# Shaping a minibinder against a bacterial GNAT acetyltransferase

A phenylalanine flanked by two prolines sits in a loop of our target, a bacterial acetyltransferase of the GNAT family. The starting design, a 94-residue minibinder, lays a helix against it.

Target sequence: MDTIDIRVDPFPTQRMLSDLWRATWEIDGLADFQSVLTRSLTHVGAYLNDELVGFANMAWDGGVHAFLVDVCVHPDYRDGGIGQSMVDKAIEVARKRGVEKIHVDFEPHLRDFYLSCGFTPTDAGVLTIR

Starting binder: SPPYTEETVEREPVEFADRADALALAQEVTEQLDALLDELDAAGGGPKVKERTQVFESDDPGAELPYSVRLDVTLRARMSGATKERLRRILLGR

Here is the predicted structure of the unmutated complex.
Amino acid sequence: MDTIDIRVDPFPTQRMLSDLWRATWEIDGLADFQSVLTRSLTHVGAYLNDELVGFANMAWDGGVHAFLVDVCVHPDYRDGGIGQSMVDKAIEVARKRGVEKIHVDFEPHLRDFYLSCGFTPTDAGVLTIR
Amino acid sequence: SPPYTEETVEREPVEFADRADALALAQEVTEQLDALLDELDAAGGGPKVKERTQVFESDDPGAELPYSVRLDVTLRARMSGATKERLRRILLGR
């Protein structure tokens, strides 16, 4: 029986996260995920049979603003509502911790997904600094 | 070379008054586990891991220790008895 388990603050291993990144975006991901996760407000993992198939990270500065980043779902498990379930859980945790506004940046094709999660589009700026 | 085996280590949940302490334990265990996995991989051990580590927060407003950490790992790899003991120390000794 395959049941998706949404876990708050699971601290997946570097290997599990790198495998998910490679499956999702064909890159290795961050060199040190644990350094990022310890600074985040929360992170959420989606698990199938104890294997990581989804991830979302909620970055913050300790105040009332937070940033939802790195939402990914393994391509074999998309279209099952996992992305929305993870984002909904992350929002719930952020609200409980006193966050008032959550920000997200997304490619245009993900607009309907984030609208369904409750986000309202607005103007934003992104600067690439290499 | 050591045989390819499976080792599961599970600890009773560890409870904390402060969330930061629960997160610190989860982080420390995961960092040590990552180091072990890297050593096994470099030695050709072919490690595969399933981890059920998680930090929980109780809904009971009267709980004195509302945060808990579940530490539960299954490791499959070519590993020696010393490696299995190291896995146990990572999960059980911190």
């Amino acid at each position: 029986m395959d049941t998706i388990d949404i876990r708050v603050d699971p601290f997946p291993t570097q290997r599990m996260l790198s495998d998910l990144w490679r499956a999702t975006w064909e890159i290795d991901g961050l060199a040190d995920f644990q350094s990022v996760l310890t600074r985040s407000l929360t992170h959420v993992g989606a698990y199938l049979n104890d294997e990581l198939v989804g991830f979302a990270n909620m970055a913050w500065d300790g105040g009332v603003h937070a940033f939802l980043v790195d939402v990914c779902v393994h391509p074999d498990y998309r279209d099952g509502g996992i992305g929305q379930s993870m984002v909904d859980k992350a929002i719930e945790v952020a609200r409980k911790r006193g966050v008032e506004k959550i920000h997200v940046d997304f490619e245009p094709h993900l607009r309907d997904f984030y609208l369904s999660c409750g986000f309202t589009p607005t103007d934003a700026g992104v600067l690439t600094i290499r | 070379s050591p045989p390819y085996t499976e080792e599961t280590v599970e600890r009773e949940p560890v409870e904390f008054a402060d969330r930061a302490d629960a997160l610190a334990l989860a982080q420390e265990v995961t960092e040590q586990l990552d180091a072990l996995l890297d050593e096994l991989d470099a030695a050709g051990g072919g490690p595969k891991v399933k981890e059920r580590t998680q930090v929980f927060e109780s809904d009971d407003p009267g709980a004195e220790l509302p945060y808990s950490v579940r530490l539960d790992v299954t490791l499959r790899a070519r590993m020696s008895g010393a490696t299995k003991e190291r896995l146990r120390r990572i999960l059980l000794g911190r």

That phenylalanine is the target's Phe11. The binder's first helix runs past it toward target Thr13, Gln14 and Arg15, while binder strands 3 and 4 and their connecting loop meet target Arg7, Asp9 and Asp50.

Every structure here is predicted, and every effect on binding is computed from those models rather than measured. Each step makes one mutation in the best design so far, called the reference.

## 1. Glu31→Asp

What happens if Glu31→Asp shortens an acidic side chain on the binder's first helix? Predicted binding stays about the same. Glutamate rests against target Gln34, and aspartate still reaches it, so the extra methylene seems unnecessary for this contact. The starting design remains the reference.

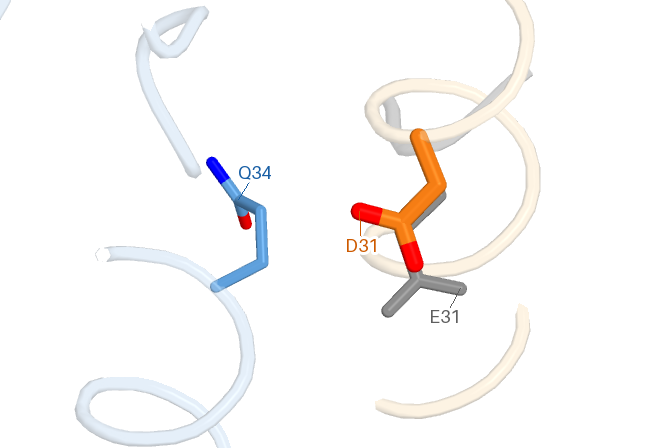
Glu31→Asp, with the old side chain in gray, the new one in orange and target Gln34 in blue. Here and below, any dashes link polar atoms that lie close in one sampled model; the text counts only contacts that most of the models share.

## 2. Thr30→Phe

How does an aromatic ring fare one position earlier, with Thr30→Phe? The variant is predicted to bind far worse. Threonine hydrogen-bonds to the backbone of target Phe11 and nestles among Phe11, Thr13 and Gln34. With phenylalanine, no reliable binding arrangement emerges. The ring cannot supply a hydroxyl and is probably too bulky for this space. Thr30 stays.

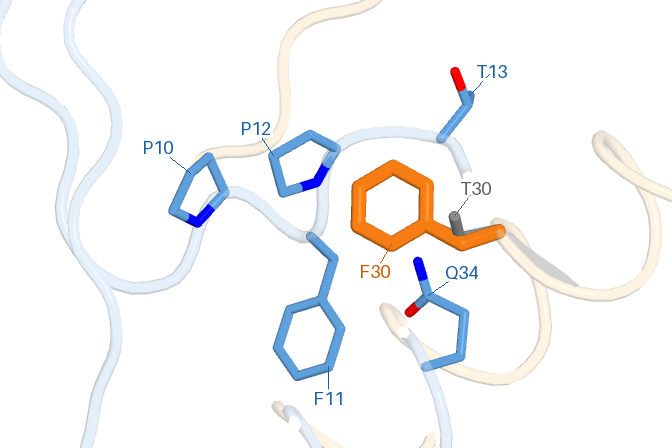
Thr30→Phe, laid onto the reference pose, with target Pro10, Phe11, Pro12, Thr13 and Gln34.

## 3. Thr53→Val

What does Thr53→Val, a methyl for a hydroxyl, do in the binder loop between strands 3 and 4? It is predicted to leave binding much as it was. Threonine grazes target Pro10, and valine only brushes Asp9, Pro10 and Phe11. Binder Gln54 gains contacts with target Val8 and Pro10 while the helix loses some packing on Asp9 and Phe11, changes that may cancel. The mutation is not kept.

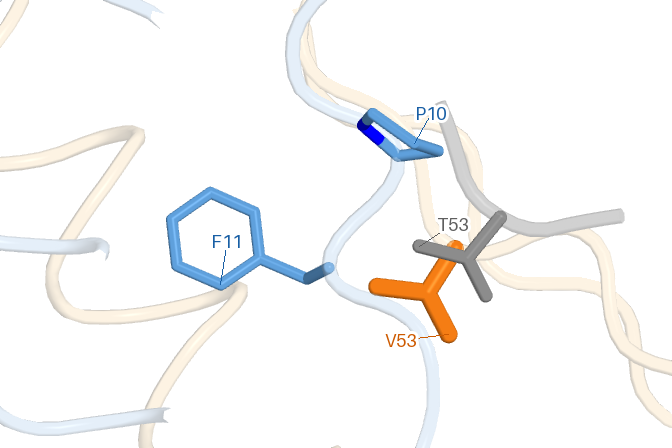
Thr53→Val beside target Pro10 and Phe11.

## 4. Arg52→Lys

Does Arg52→Lys, one positive residue for another in the same loop, make a difference? The two designs are predicted to bind about equally well. Arginine forms a salt bridge with target Asp50, close to the like charge of target Arg7. Lysine touches both without forming the bridge. Elsewhere, binder Glu51 gains contact with target Met16, and binder Val55 loses its backbone hydrogen bond to target Asp9. The reference keeps arginine.

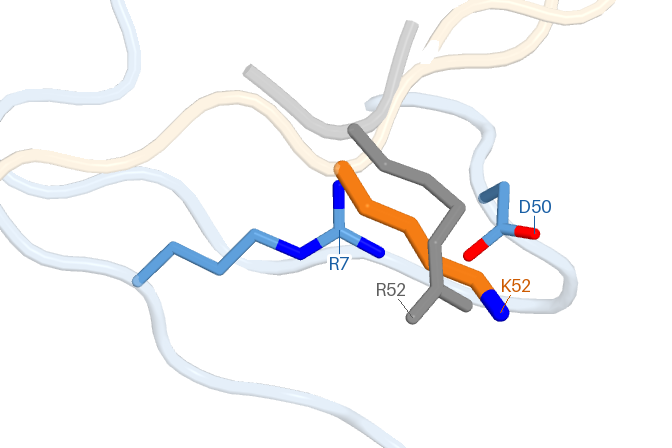
Arg52→Lys with target Arg7 and Asp50.

## 5. Asp59→Tyr

Suppose Asp59→Tyr puts a ring in the binder loop after strand 4: what follows? The mutation is predicted to weaken binding greatly, and it is dropped. Aspartate makes a salt bridge with target Lys96, whereas the tyrosine variant cannot be placed on the target with confidence. It is tempting to blame the missing charge pair, but an uncertain model cannot establish the cause.

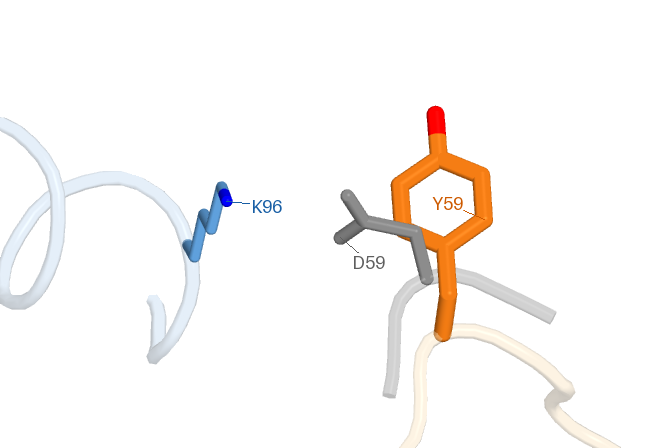
Asp59→Tyr and target Lys96.

## 6. Val55→Arg

What about Val55→Arg, which brings a long, charged side chain to binder strand 4? This design is predicted to bind worse. Valine lies against target Asp9, and their backbones share a hydrogen bond. Arginine might look like a partner for that aspartate, yet it yields no trustworthy pose. Valine's branched side chain favors strand geometry and may help align the backbones, so losing it could matter. Val55 remains.

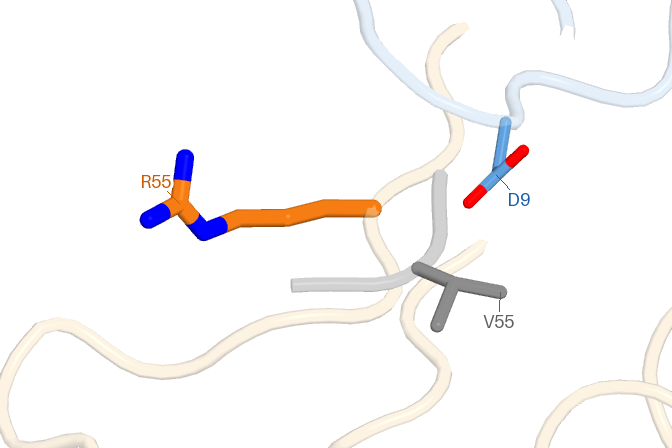
Val55→Arg, superimposed on the reference pose, near target Asp9.

## 7. Gly93→Asp

What comes of Gly93→Asp, in the loop at the binder's C-terminus? It is predicted to strengthen binding, and the variant becomes the reference. Neither glycine nor aspartate keeps a consistent contact with the target, so the contacts do not explain this gain.

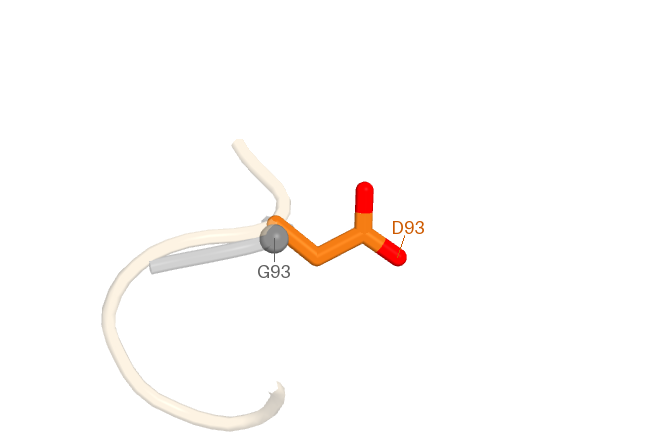
Gly93→Asp, with no target residue near enough to be drawn.

## 8. Gln27→Ser

Back on the first helix, how does the smaller side chain of Gln27→Ser do? The binder is predicted to bind better, and Ser27 is carried forward with Asp93. In the previous reference, glutamine touches target Phe11 and Thr38 and hydrogen-bonds to Thr38. Serine keeps the Phe11 contact and bonds to target Gln34 instead. A compact polar residue may let the helix settle more comfortably beside the ring.

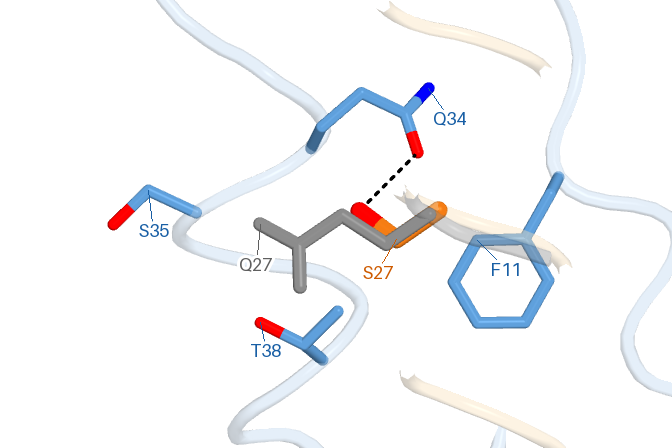
Gln27→Ser among target Phe11, Gln34, Ser35 and Thr38.

## 9. Asp34→Pro

Two turns along the helix, what is the effect of Asp34→Pro? Binding is predicted to weaken sharply. Aspartate sits against target Thr13 and Gln14 and accepts a hydrogen bond from the Gln14 backbone, while the proline variant has no dependable pose. Proline lacks both the carboxylate and the amide hydrogen that a helix uses, so it probably disturbs the contact and the helix together. Asp34 is retained.

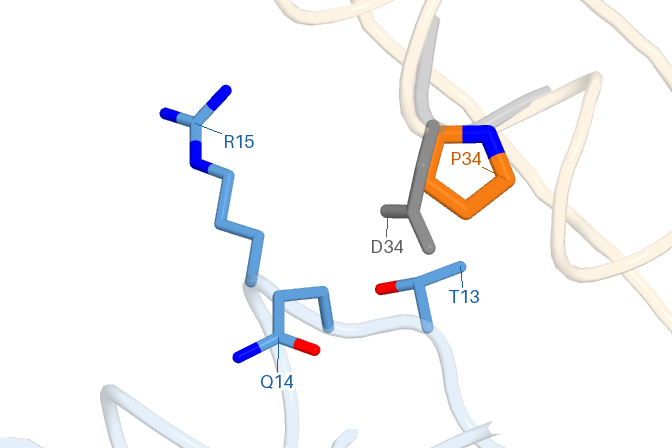
Asp34→Pro alongside target Thr13, Gln14 and Arg15.

## 10. Glu51→Gln

What if Glu51→Gln removes a charge from binder strand 3 while preserving size? The result is predicted to bind better and becomes the new reference. Glutamate offers just a hydrogen bond from its backbone to target Arg7. Glutamine keeps this, adds hydrogen bonds to the backbone of target Phe11 and Thr13, and leans on Pro12. Unlike a carboxylate, an amide can donate to backbone carbonyls, which plausibly suits this loop.

Binder Asp34 and Thr53 also gain hydrogen bonds, to the backbone of target Arg15 and Pro10 respectively, though binder Arg52 loses packing on Asp50 and lies near the positive Arg7.

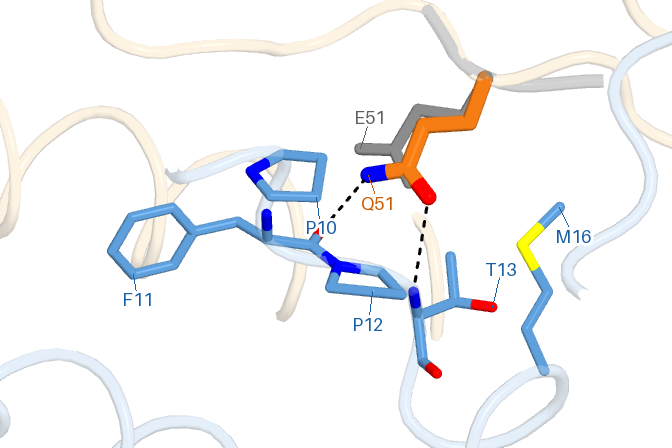
Glu51→Gln with target Pro10, Phe11, Pro12, Thr13 and Met16.

## 11. Gln54→Ile

How does binder strand 4 respond to a branched hydrophobic residue, through Gln54→Ile? The variant is predicted to bind much worse and is set aside. Glutamine lies against target Arg7 and Pro10 and hydrogen-bonds to the Val8 backbone. Isoleucine holds no lasting contact. Some packing appears elsewhere, but binder Gln51 loses its contact with Pro12, and Asp34 its bond to Arg15. Glutamine's reach and polar tip appear to help seat this region.

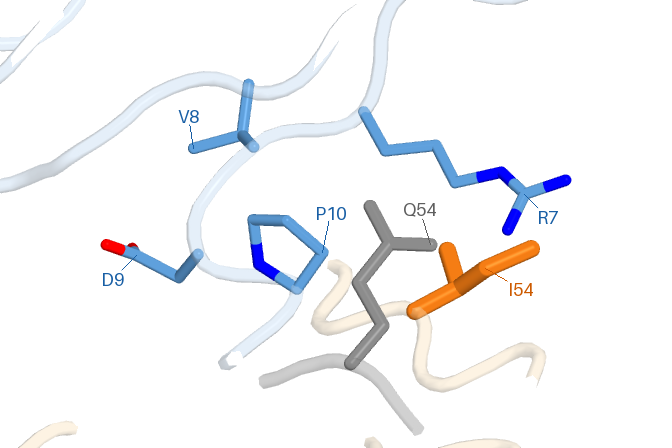
Gln54→Ile by target Arg7, Val8, Asp9 and Pro10.

## 12. Arg52→Thr

What happens when Arg52→Thr makes this binder loop residue short and neutral? It is predicted to weaken binding, so arginine stays. The salt bridge to target Asp50 disappears, threonine finds no stable partner, and binder Thr53 loses its hydrogen bond to the Pro10 backbone. Removing a positive charge from beside target Arg7 apparently does not make up for those losses.

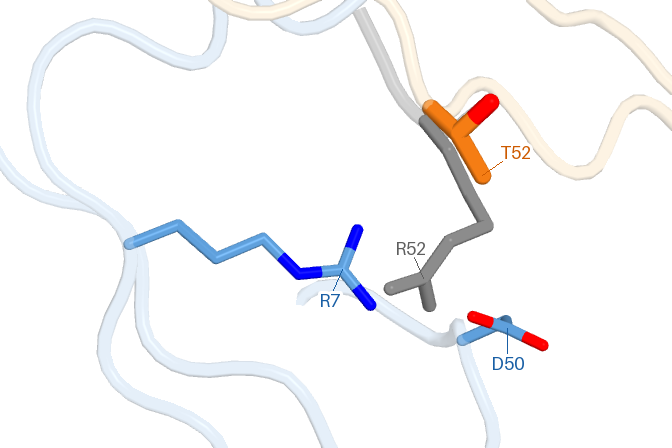
Arg52→Thr shown with target Arg7 and Asp50.

## 13. Arg52→Lys

And how does Arg52→Lys behave in the current reference? Predicted binding is essentially unchanged, and the mutation is not adopted. This time lysine reproduces arginine's salt bridge with target Asp50 and its closeness to Arg7. Together, steps 4, 12 and 13 suggest that a long, positive side chain reaching Asp50 serves here, whether or not a particular model shows the bridge.

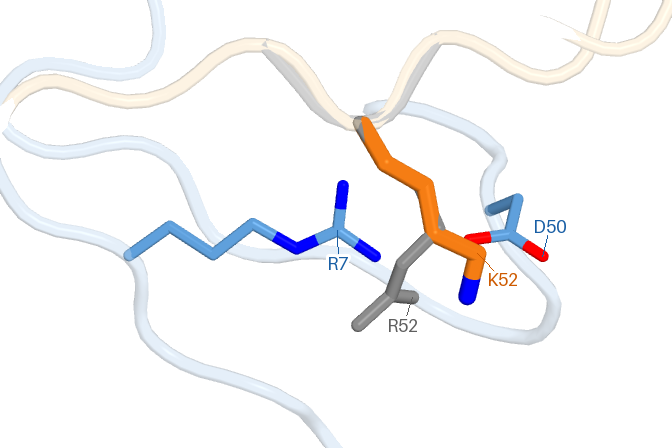
Arg52→Lys near target Arg7 and Asp50.

## 14. Gln54→Leu

Leucine branches farther from the backbone than isoleucine, so what does Gln54→Leu do? It too is predicted to bind far worse. Leucine only skims target Arg7, giving up the Pro10 contact and the Val8 hydrogen bond. Despite new packing nearby, binder Val55 loses its backbone bond to Asp9, and Gln51 and Asp34 suffer the same losses as in step 11. Both hydrophobic replacements point to a role for the amide of Gln54, which stays.

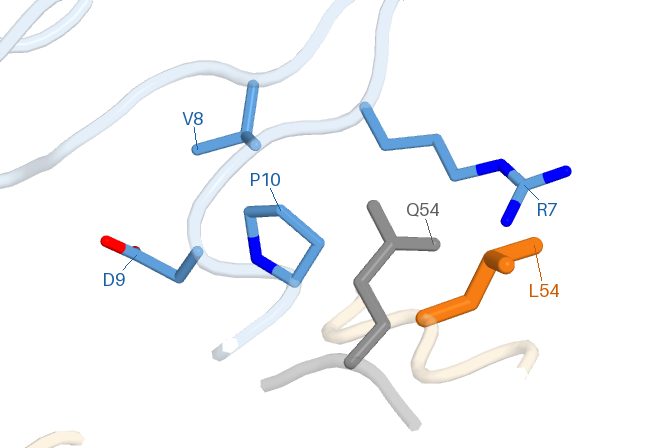
Gln54→Leu with target Arg7, Val8, Asp9 and Pro10.

## 15. Asp59→Trp

What should we expect from Asp59→Trp, the largest aromatic residue in this binder loop? The variant is predicted to bind about as well as the reference, which stands. The salt bridge with target Lys96 is gone, and tryptophan makes no persistent contact in its place. Neither lost charge nor added bulk therefore readily accounts for tyrosine's result in step 5. The reference has changed since then, but the contacts leave the difference unexplained.

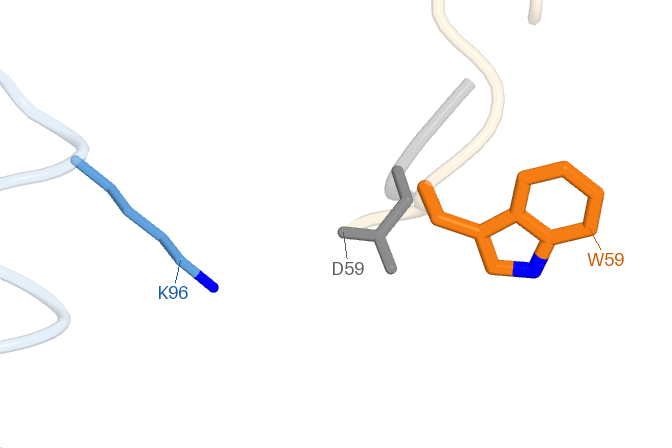
Asp59→Trp and target Lys96.

## 16. Pro47→Leu

Does Pro47→Leu, in the binder loop before strand 3, alter anything? Little change in binding is predicted. Proline has no regular contact with the target, and leucine just grazes target Arg15, so this position seems peripheral. Pro47 is left in place.

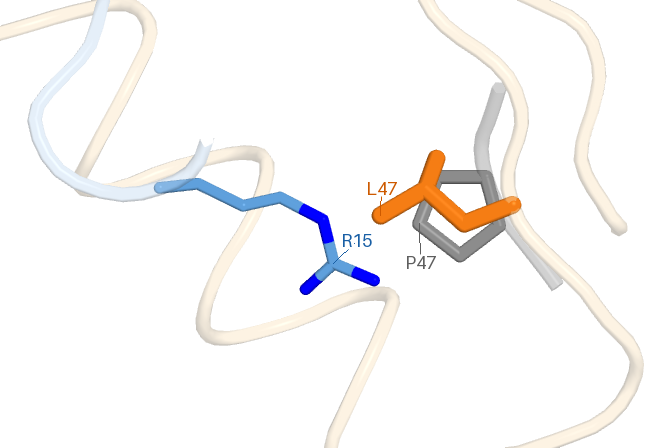
Pro47→Leu near target Arg15.

## 17. Asp41→Leu

Toward the end of the binder's first helix, what follows from trading an acid for a hydrocarbon with Asp41→Leu? The mutation is predicted to weaken binding and is not kept. Aspartate rests against target Arg15 in a salt bridge, whereas leucine hardly reaches it. The hydrogen bonds from binder Asp34 to Arg15 and from Thr53 to Pro10 also vanish. The charge pair probably helps anchor this end of the helix.

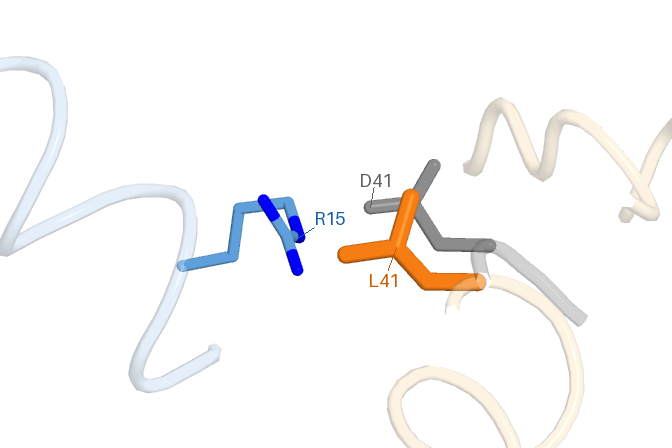
Asp41→Leu beside target Arg15.

## What the target asks of a binder

The best design overall carries Gln27→Ser/Glu51→Gln/Gly93→Asp. It is predicted to bind far better than the start, with a confidently modelled interface.

Final binder: SPPYTEETVEREPVEFADRADALALASEVTEQLDALLDELDAAGGGPKVKQRTQVFESDDPGAELPYSVRLDVTLRARMSGATKERLRRILLDR

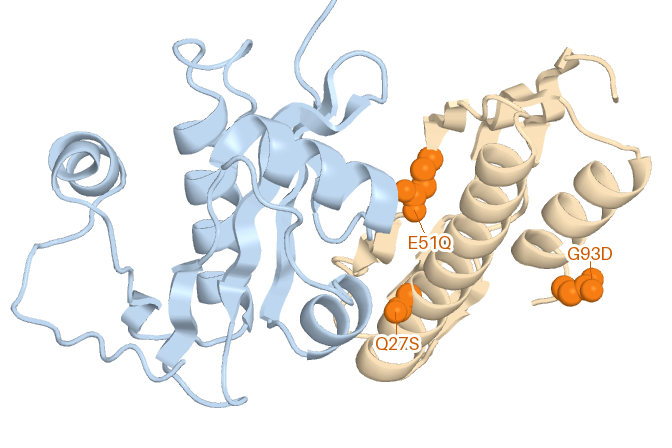
The whole final complex, with the target in pale blue, the binder in pale orange and the side chains changed by Gln27→Ser/Glu51→Gln/Gly93→Asp as orange spheres.

The predictions favor polar side chains that hydrogen-bond to the target's backbone between Val8 and Arg15. The binder supplies Thr30 and Asp34 from its helix and Gln51 and Gln54 from its strands, while Val55 pairs its own backbone with target Asp9. Around target Phe11, binder Leu23 and Ala26 provide hydrophobic packing, untested by mutation, and serine is preferred to glutamine at 27.

At the edges, the models favor an acid at binder position 41 for target Arg15 and a long, positive residue at 52 for target Asp50. They also prefer Asp93 in the binder's tail, for no evident reason, while the salt bridge from position 59 can be dispensable.

The binder changes they argue against are a bulky ring at 30, proline at 34, leucine at 41, a short neutral residue at 52, hydrophobic replacements at 54, arginine at 55 and tyrosine at 59.